A patch of protein surface that mixes greasy and charged side chains sets a binder a problem: it has to cover the former without stranding the latter away from water or a partner. The site considered here, on an FHA domain-containing protein from Planctomycetia, is such a patch, with leucines, valines and a methionine among arginines and acidic residues. The binder is a nanobody of 125 residues. All structures and binding effects described here are computed predictions, and none has been measured.

Target sequence: MNARLVPTDGGPPIDLVKDLSVVGRDADCEVQLDHKSVSKQHCVLVKTEGLILVRDLGSTNGTRVNNTRVRRAALMPNDTLSVANVKFTVKFGEELEREMAAAEAPRKAGGPTPLRRNALPDVYPD

Starting nanobody: QVQLVESGGGVVQPGRSLRLSCAASGSGLELLLMGWYRQAPGKQRELVASISSITDGTNYADSVKGRFTISRDNSKNTMYLQMNSLKPEDTAVYYCYAVFARIINEDDVEFLLYWGQGTQVTVSS

This is the structural model for those sequences.
Amino acid sequence: MNARLVPTDGGPPIDLVKDLSVVGRDADCEVQLDHKSVSKQHCVLVKTEGLILVRDLGSTNGTRVNNTRVRRAALMPNDTLSVANVKFTVKFGEELEREMAAAEAPRKAGGPTPLRRNALPDVYPD
Amino acid sequence: QVQLVESGGGVVQPGRSLRLSCAASGSGLELLLMGWYRQAPGKQRELVASISSITDGTNYADSVKGRFTISRDNSKNTMYLQMNSLKPEDTAVYYCYAVFARIINEDDVEFLLYWGQGTQVTVSS
């Protein structure tokens, strides 16, 4: 599924390409944020079953969703994700798929993956 | 171990209202999200609405915005879907779903997704 972090300060959107994206200051992070208030490995974003989940990795300055400090949470389309003081609007779902379709000739598959009835108890195998 | 108990489905005329509810239980698990999917005969299952148990943030399908309202009880793991101005196109089986986290240790957290058995909503004259 397609997903983006759109910086609230007007910077370029960041595509979440992998199903698991570490966000942090470290150069090896999937989403690198060169900002001193951001921990080296600050949080992780998980794309699964048409959802985006966030888990804070013990960051110094915290991970927030709509100004609520979280250890773990589901993200909704258009939520504000704060990685320390660095803020993003989270984009995915029907609105993003319409935006990508309206840009003419998109080559990417759209839409979230359908969820299964009690057949997938977690993201990771037991 | 995880139980999702749905109620509130039925048969109604167009323009009327129904309220669905879903109670979630599961010991040793942190509830992150609850929501509703629906499936009409011969169609793919589609998202209707969801609500975060952590932030109370909500999400709605375009087809139900302004007509449906999702909410939850602050003191309970219970979610509600108020469905107003119902249309024949809303006829479907509605499935409650919930996302939990299971914390195995500081470095090992599992995310778990569970579904209810579904409740029928039929909108016809």

Residues are numbered sequentially along each chain, not by an antibody scheme. Each round mutates the baseline, meaning the best design so far, and is compared with it. Mutations are always in the binder.

What does p.Thr55Asn do in CDR2? The variant is predicted to bind far worse. The binder's Thr55 rests against the target's Val65, whereas asparagine only grazes Val65 and Asn66, and the nanobody settles in a different position. Threonine has a methyl group to offer a valine, and trading it for a polar amide probably weakens that fit. The starting design remains the baseline.

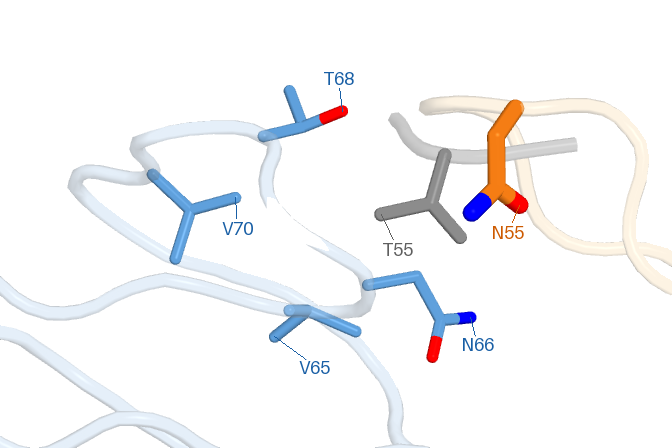
The p.Thr55Asn site near target Val65, Asn66, Thr68 and Val70, with the old side chain in gray, the new one in orange and target residues in blue. These views use one predicted model apiece and draw its polar contacts as dashes; only those that persist from model to model count as bonds in the text.

How does the nanobody respond to p.Phe111Glu in CDR3? Predicted binding is much worse, and the mutation is dropped. The binder's Phe111 lies against Leu53, on a strand of the target. Glutamate still reaches that leucine, but the binding orientation changes. A carboxylate is costly to take out of water and is likely a poor substitute for an aromatic ring on this nonpolar spot.

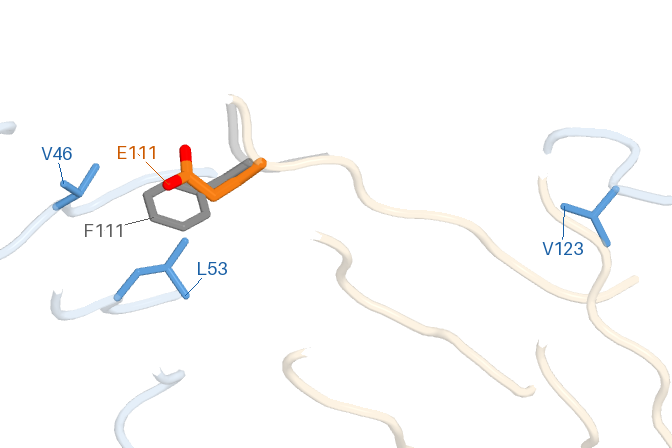
The p.Phe111Glu site with target Val46, Leu53 and Val123.

What happens in CDR1 with p.Leu32Trp? This variant is predicted to bind far worse, so the baseline stands. The binder's Leu32 leans on the target's Arg72, and with tryptophan the complex cannot be modelled reliably. Tryptophan often stacks well with arginine, but here it may simply be too large, although there are no dependable new contacts to confirm that.

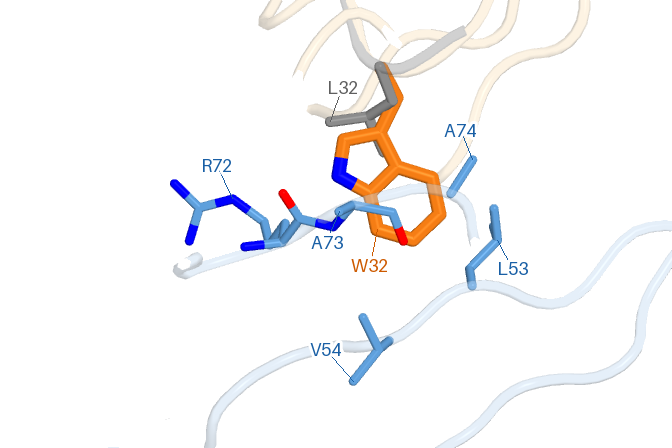
The p.Leu32Trp variant laid onto the earlier design's pose, with target Leu53, Arg72, Ala73 and Ala74.

And if CDR2 and CDR3 change together, through p.Thr55Trp/p.Ile103Val? The pair is predicted to bind much worse and is discarded. In the baseline, binder Thr55 meets target Val65 and binder Ile103 meets target Arg72, while the variant yields no trustworthy arrangement. Tryptophan could crowd the first contact and the shorter valine could loosen the second, but this round cannot separate them.

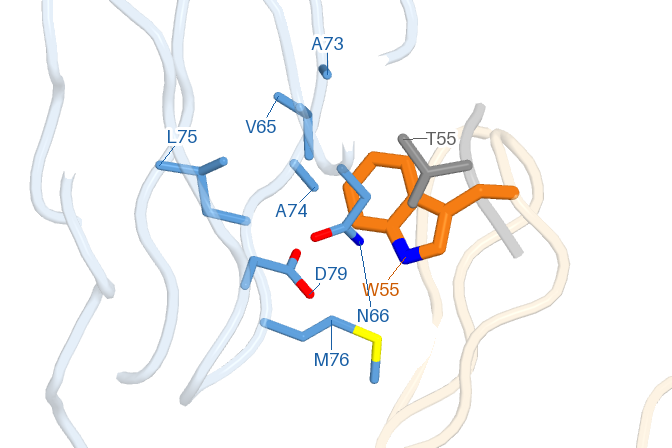
The p.Thr55Trp site with target Val65, Asn66, Met76 and Asp79 among the residues drawn.

What does a positive charge, p.Phe111Arg, do in CDR3? The prediction is for far worse binding, and phenylalanine stays. Its contact with target Leu53 gives way to a complex too uncertain to interpret. Since both charges fare badly at this position, the likely requirement is an uncharged, hydrophobic partner for the leucine.

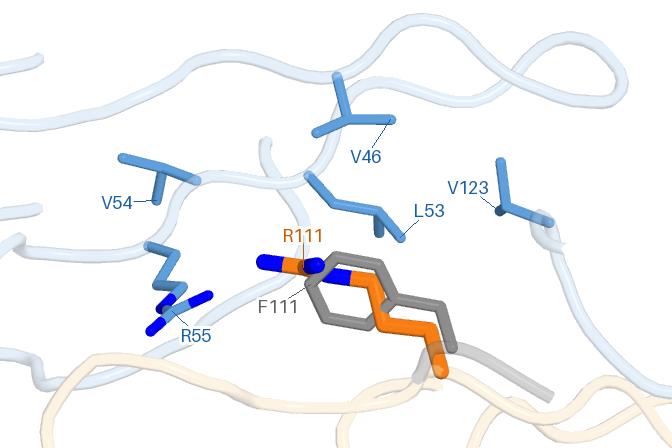
The p.Phe111Arg variant laid onto the earlier design's pose, with target Val46, Leu53, Arg55 and Val123.

What follows from p.Gly57Ser in CDR2? The variant is predicted to bind better and becomes the baseline. The binder's glycine only brushes the target's Met76, whereas serine sits against it and forms a hydrogen bond with the target's Asp79. A small hydroxyl-bearing side chain seems well suited here, adding contact with the methionine while giving the carboxylate a donor.

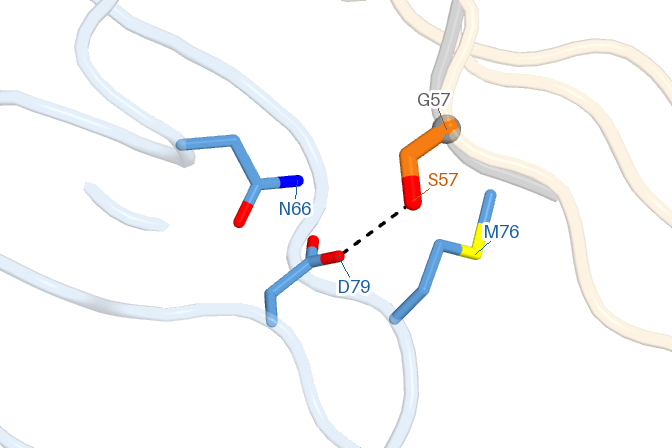
The p.Gly57Ser site with target Asn66, Met76 and Asp79.

How does p.Ser52His/p.Ala101Phe, spanning CDR2 and CDR3, fare? It is expected to bind far worse and is not kept. Binder Ser52 lies at the fringe of target Ala74 and Met76, and binder Ala101 at the fringe of target Arg72. With both replaced by rings, no reliable binding mode emerges. A light contact need not mean spare room, and either ring, or both, may overfill its space.

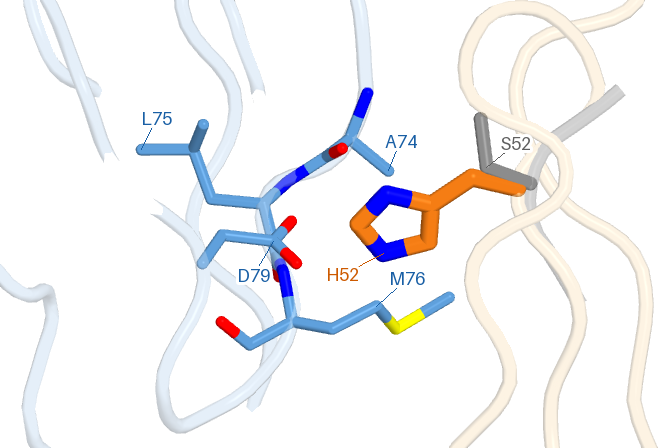
The p.Ser52His site laid onto the earlier design's pose, with target Ala74, Leu75, Met76 and Asp79.

What is the effect of p.Asn59Gly/p.Asp108Leu, in the same two loops? Binding is predicted to be worse, leaving the baseline unchanged. The binder's Asn59 lies against target Met76 and Pro77, while glycine retains only a faint touch on Met76. At binder position 108, aspartate skims target Arg55, and leucine instead meets target Ala119. The nanobody also moves, and its Glu46 ends up near the target's Glu94. Lost packing and repulsion between these acids could both contribute, and neither mutation can be blamed alone.

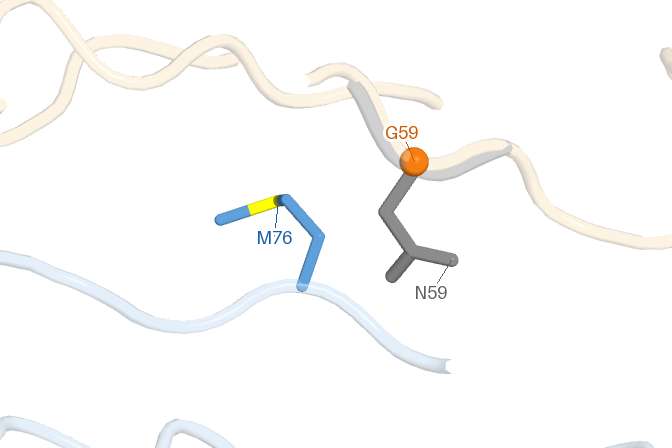
The p.Asn59Gly site beside target Met76, with the old binder laid onto the new pose.

What comes of exchanging isomers with p.Ile51Leu in CDR2? The variant is predicted to bind worse, so isoleucine is retained. Both side chains make only marginal contact with target Met76, and the binder's Ser57 even gains a hydrogen bond to target Asn66. The contacts do not explain the loss. The different branching may alter how the loop is supported.

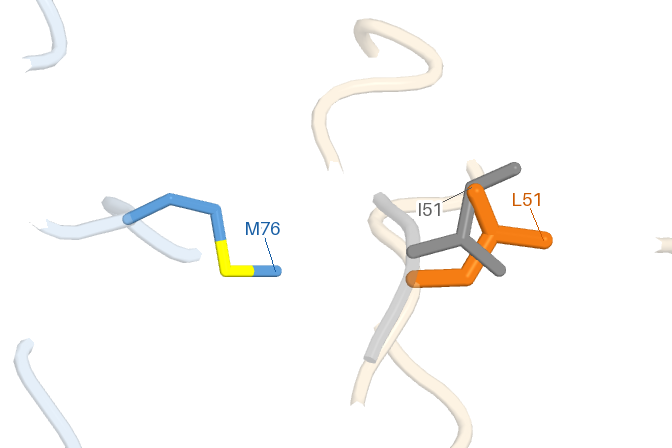
The p.Ile51Leu site with target Met76.

Where does p.Ser53Met/p.Asp107Gln, in CDR2 and CDR3, leave the design? It is predicted to bind better, and both mutations enter the baseline. Binder position 53 has no consistent contact with the target as serine or methionine, and position 107 only grazes target Arg55 as aspartate or glutamine. The contacts offer no reason for the gain, and the credit cannot be assigned to one mutation.

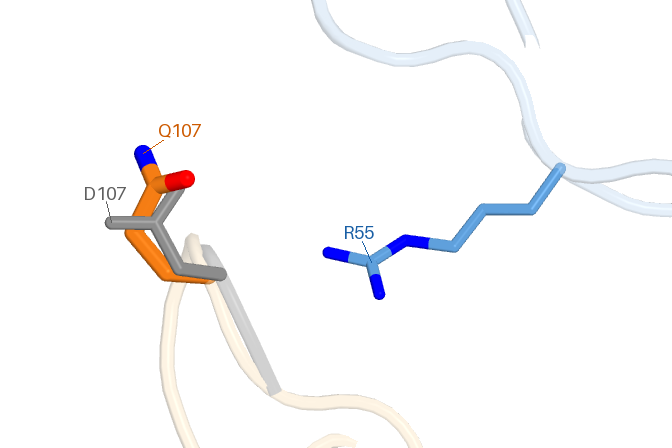
The p.Asp107Gln site with target Arg55.

What does p.Leu113His bring to CDR3? Predicted binding is better, and this variant takes over as the baseline. Leucine and histidine both rest against Glu49, in a target loop, but a polar ring is plausibly a better neighbor for a carboxylate, even with no hydrogen bond or salt bridge seen. Elsewhere, binder Tyr97 now presses against target Leu51, and binder Asp62 against target Glu94, so some of the benefit may come from closer seating overall.

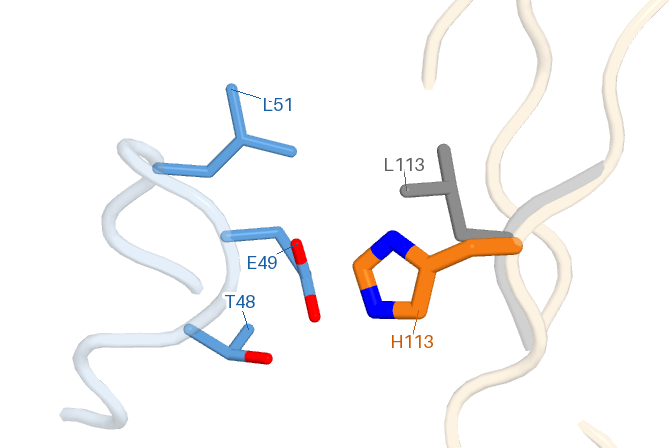
The p.Leu113His site with target Thr48, Glu49 and Leu51.

How do the adjacent CDR2 mutations p.Ile54Thr/p.Thr55Pro turn out? Together they are predicted to bind worse, and neither is carried forward. The binder's Ile54 sits against target Ala73, whereas threonine only skims Thr68, Val70 and Ala73. Proline at binder position 55 keeps the contact with target Val65 and adds Asn66. The target's Met76 gains binder Ser52 as a close neighbor but loses Asn59. Reduced hydrophobic contact or a proline-constrained backbone could each be responsible.

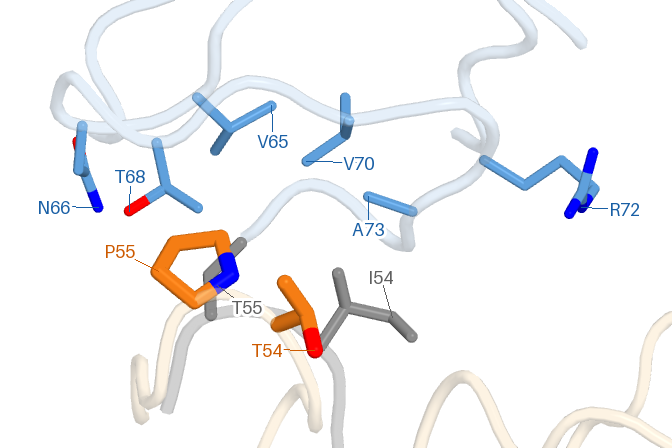
The p.Ile54Thr/p.Thr55Pro sites with target Val65, Asn66, Thr68, Val70, Arg72 and Ala73.

What about p.Leu33Gln/p.Ser50Ile, in CDR1 and CDR2? This combination is predicted to bind far worse and is set aside. Glutamine at binder position 33 touches the same target residues as leucine, namely Leu51, Ala74 and Met76. Isoleucine at binder position 50 turns a slight contact with Met76 into a close one, while binder Asp62 loses its packing against target Glu94. Placing an amide among three nonpolar residues is a plausible cost, though crowding by the isoleucine cannot be excluded.

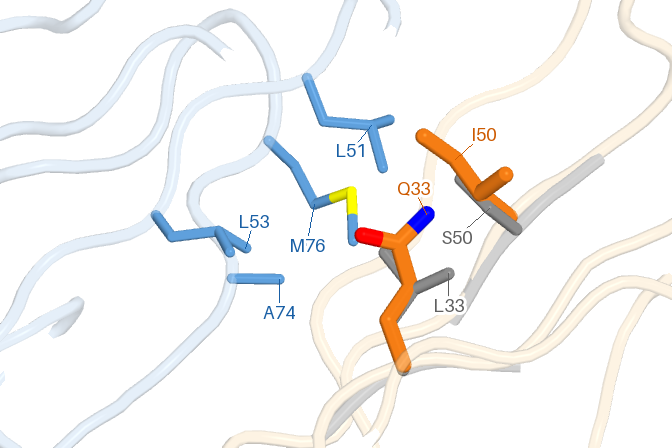
The p.Leu33Gln/p.Ser50Ile sites with target Leu51, Leu53, Ala74 and Met76.

How does p.Ser57Phe compare with the baseline? The prediction is worse binding, and serine stays. Phenylalanine lies against target Asn66, giving up both the Met76 contact and the hydrogen bond to Asp79. Serine thus outperforms both a smaller and a larger residue, which suggests that its hydroxyl and modest size are what suit this position.

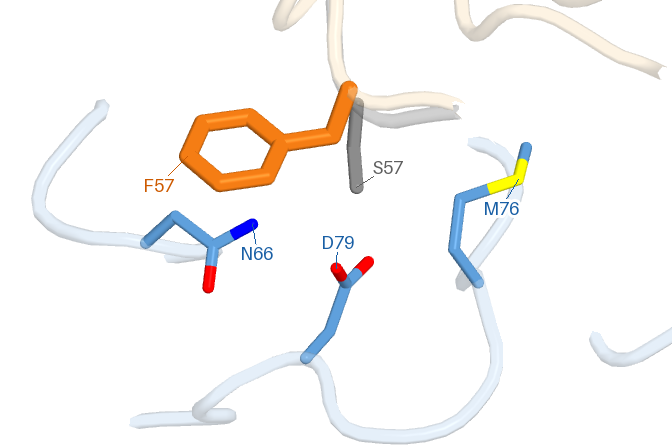
The p.Ser57Phe site with target Asn66, Met76 and Asp79, with the old binder laid onto the new pose.

What does p.Gln107Ile do in CDR3? It is predicted to bind about as well as the baseline, which is kept. Glutamine has only a glancing contact with target Arg55, while isoleucine makes a backbone hydrogen bond to it. That bond brings no evident advantage, and the similar results for polar and nonpolar residues suggest a tolerant position.

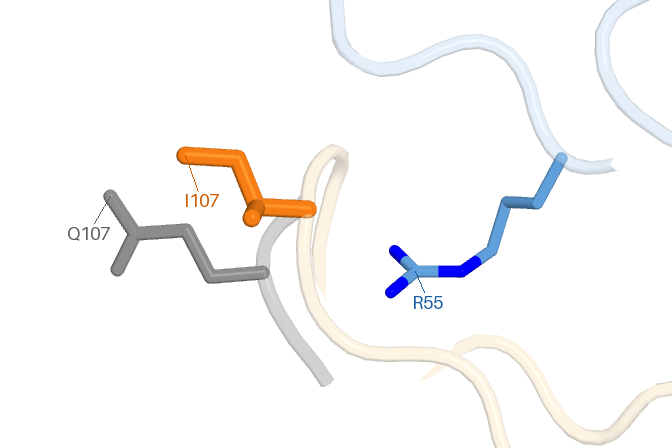
The p.Gln107Ile site with target Arg55.

The best design overall carries p.Ser53Met/p.Gly57Ser/p.Asp107Gln/p.Leu113His. It is predicted to bind far better than the starting nanobody, and its interface is modelled with confidence.

Final nanobody: QVQLVESGGGVVQPGRSLRLSCAASGSGLELLLMGWYRQAPGKQRELVASISMITDSTNYADSVKGRFTISRDNSKNTMYLQMNSLKPEDTAVYYCYAVFARIINEQDVEFLHYWGQGTQVTVSS

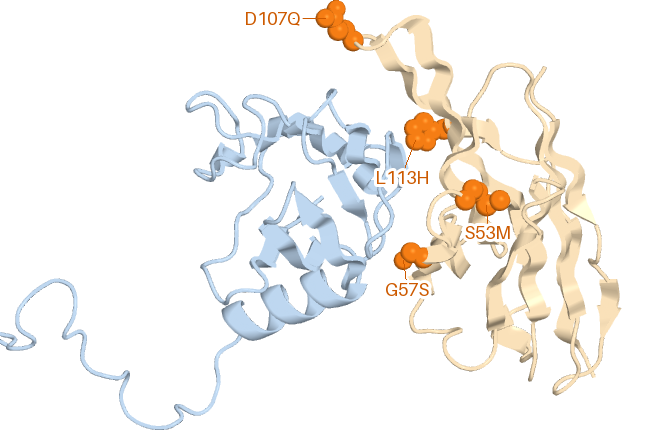
The whole final complex, with the target in pale blue, the binder in pale orange and the side chains that differ from the start as orange spheres.

For this target, the predictions favor hydrophobic cover for the nonpolar strand residues: binder Phe111 on target Leu53, Leu33 on target Leu51, Ala74 and Met76, Tyr97 on target Leu51, and Ile54 on target Ala73. Compact Thr55 suits the target's Val65, and binder Asn59 covers target Met76 and Pro77. Beside the target's acids, the predictions favor polar side chains, with a small hydrogen-bond donor at binder position 57 for Asp79 and histidine at 113 for Glu49.

The modelled interface also holds the target's Arg72 with binder Leu32, Ile103 and a salt bridge from Glu30, while binder Val109 meets target Arg55 and framework Asp62 pairs with target Arg98. The Glu30, Val109 and Asp62 side chains are never varied, so their importance is untested.

The predictions argue against a charge at binder position 111, large aromatics at 32 or 57, asparagine at 55 and leucine at 51. Less certainly, because the evidence comes from paired mutations, they discourage polar replacements at 33 and 54, glycine at 59, and bulky rings at 52, 55 and 101.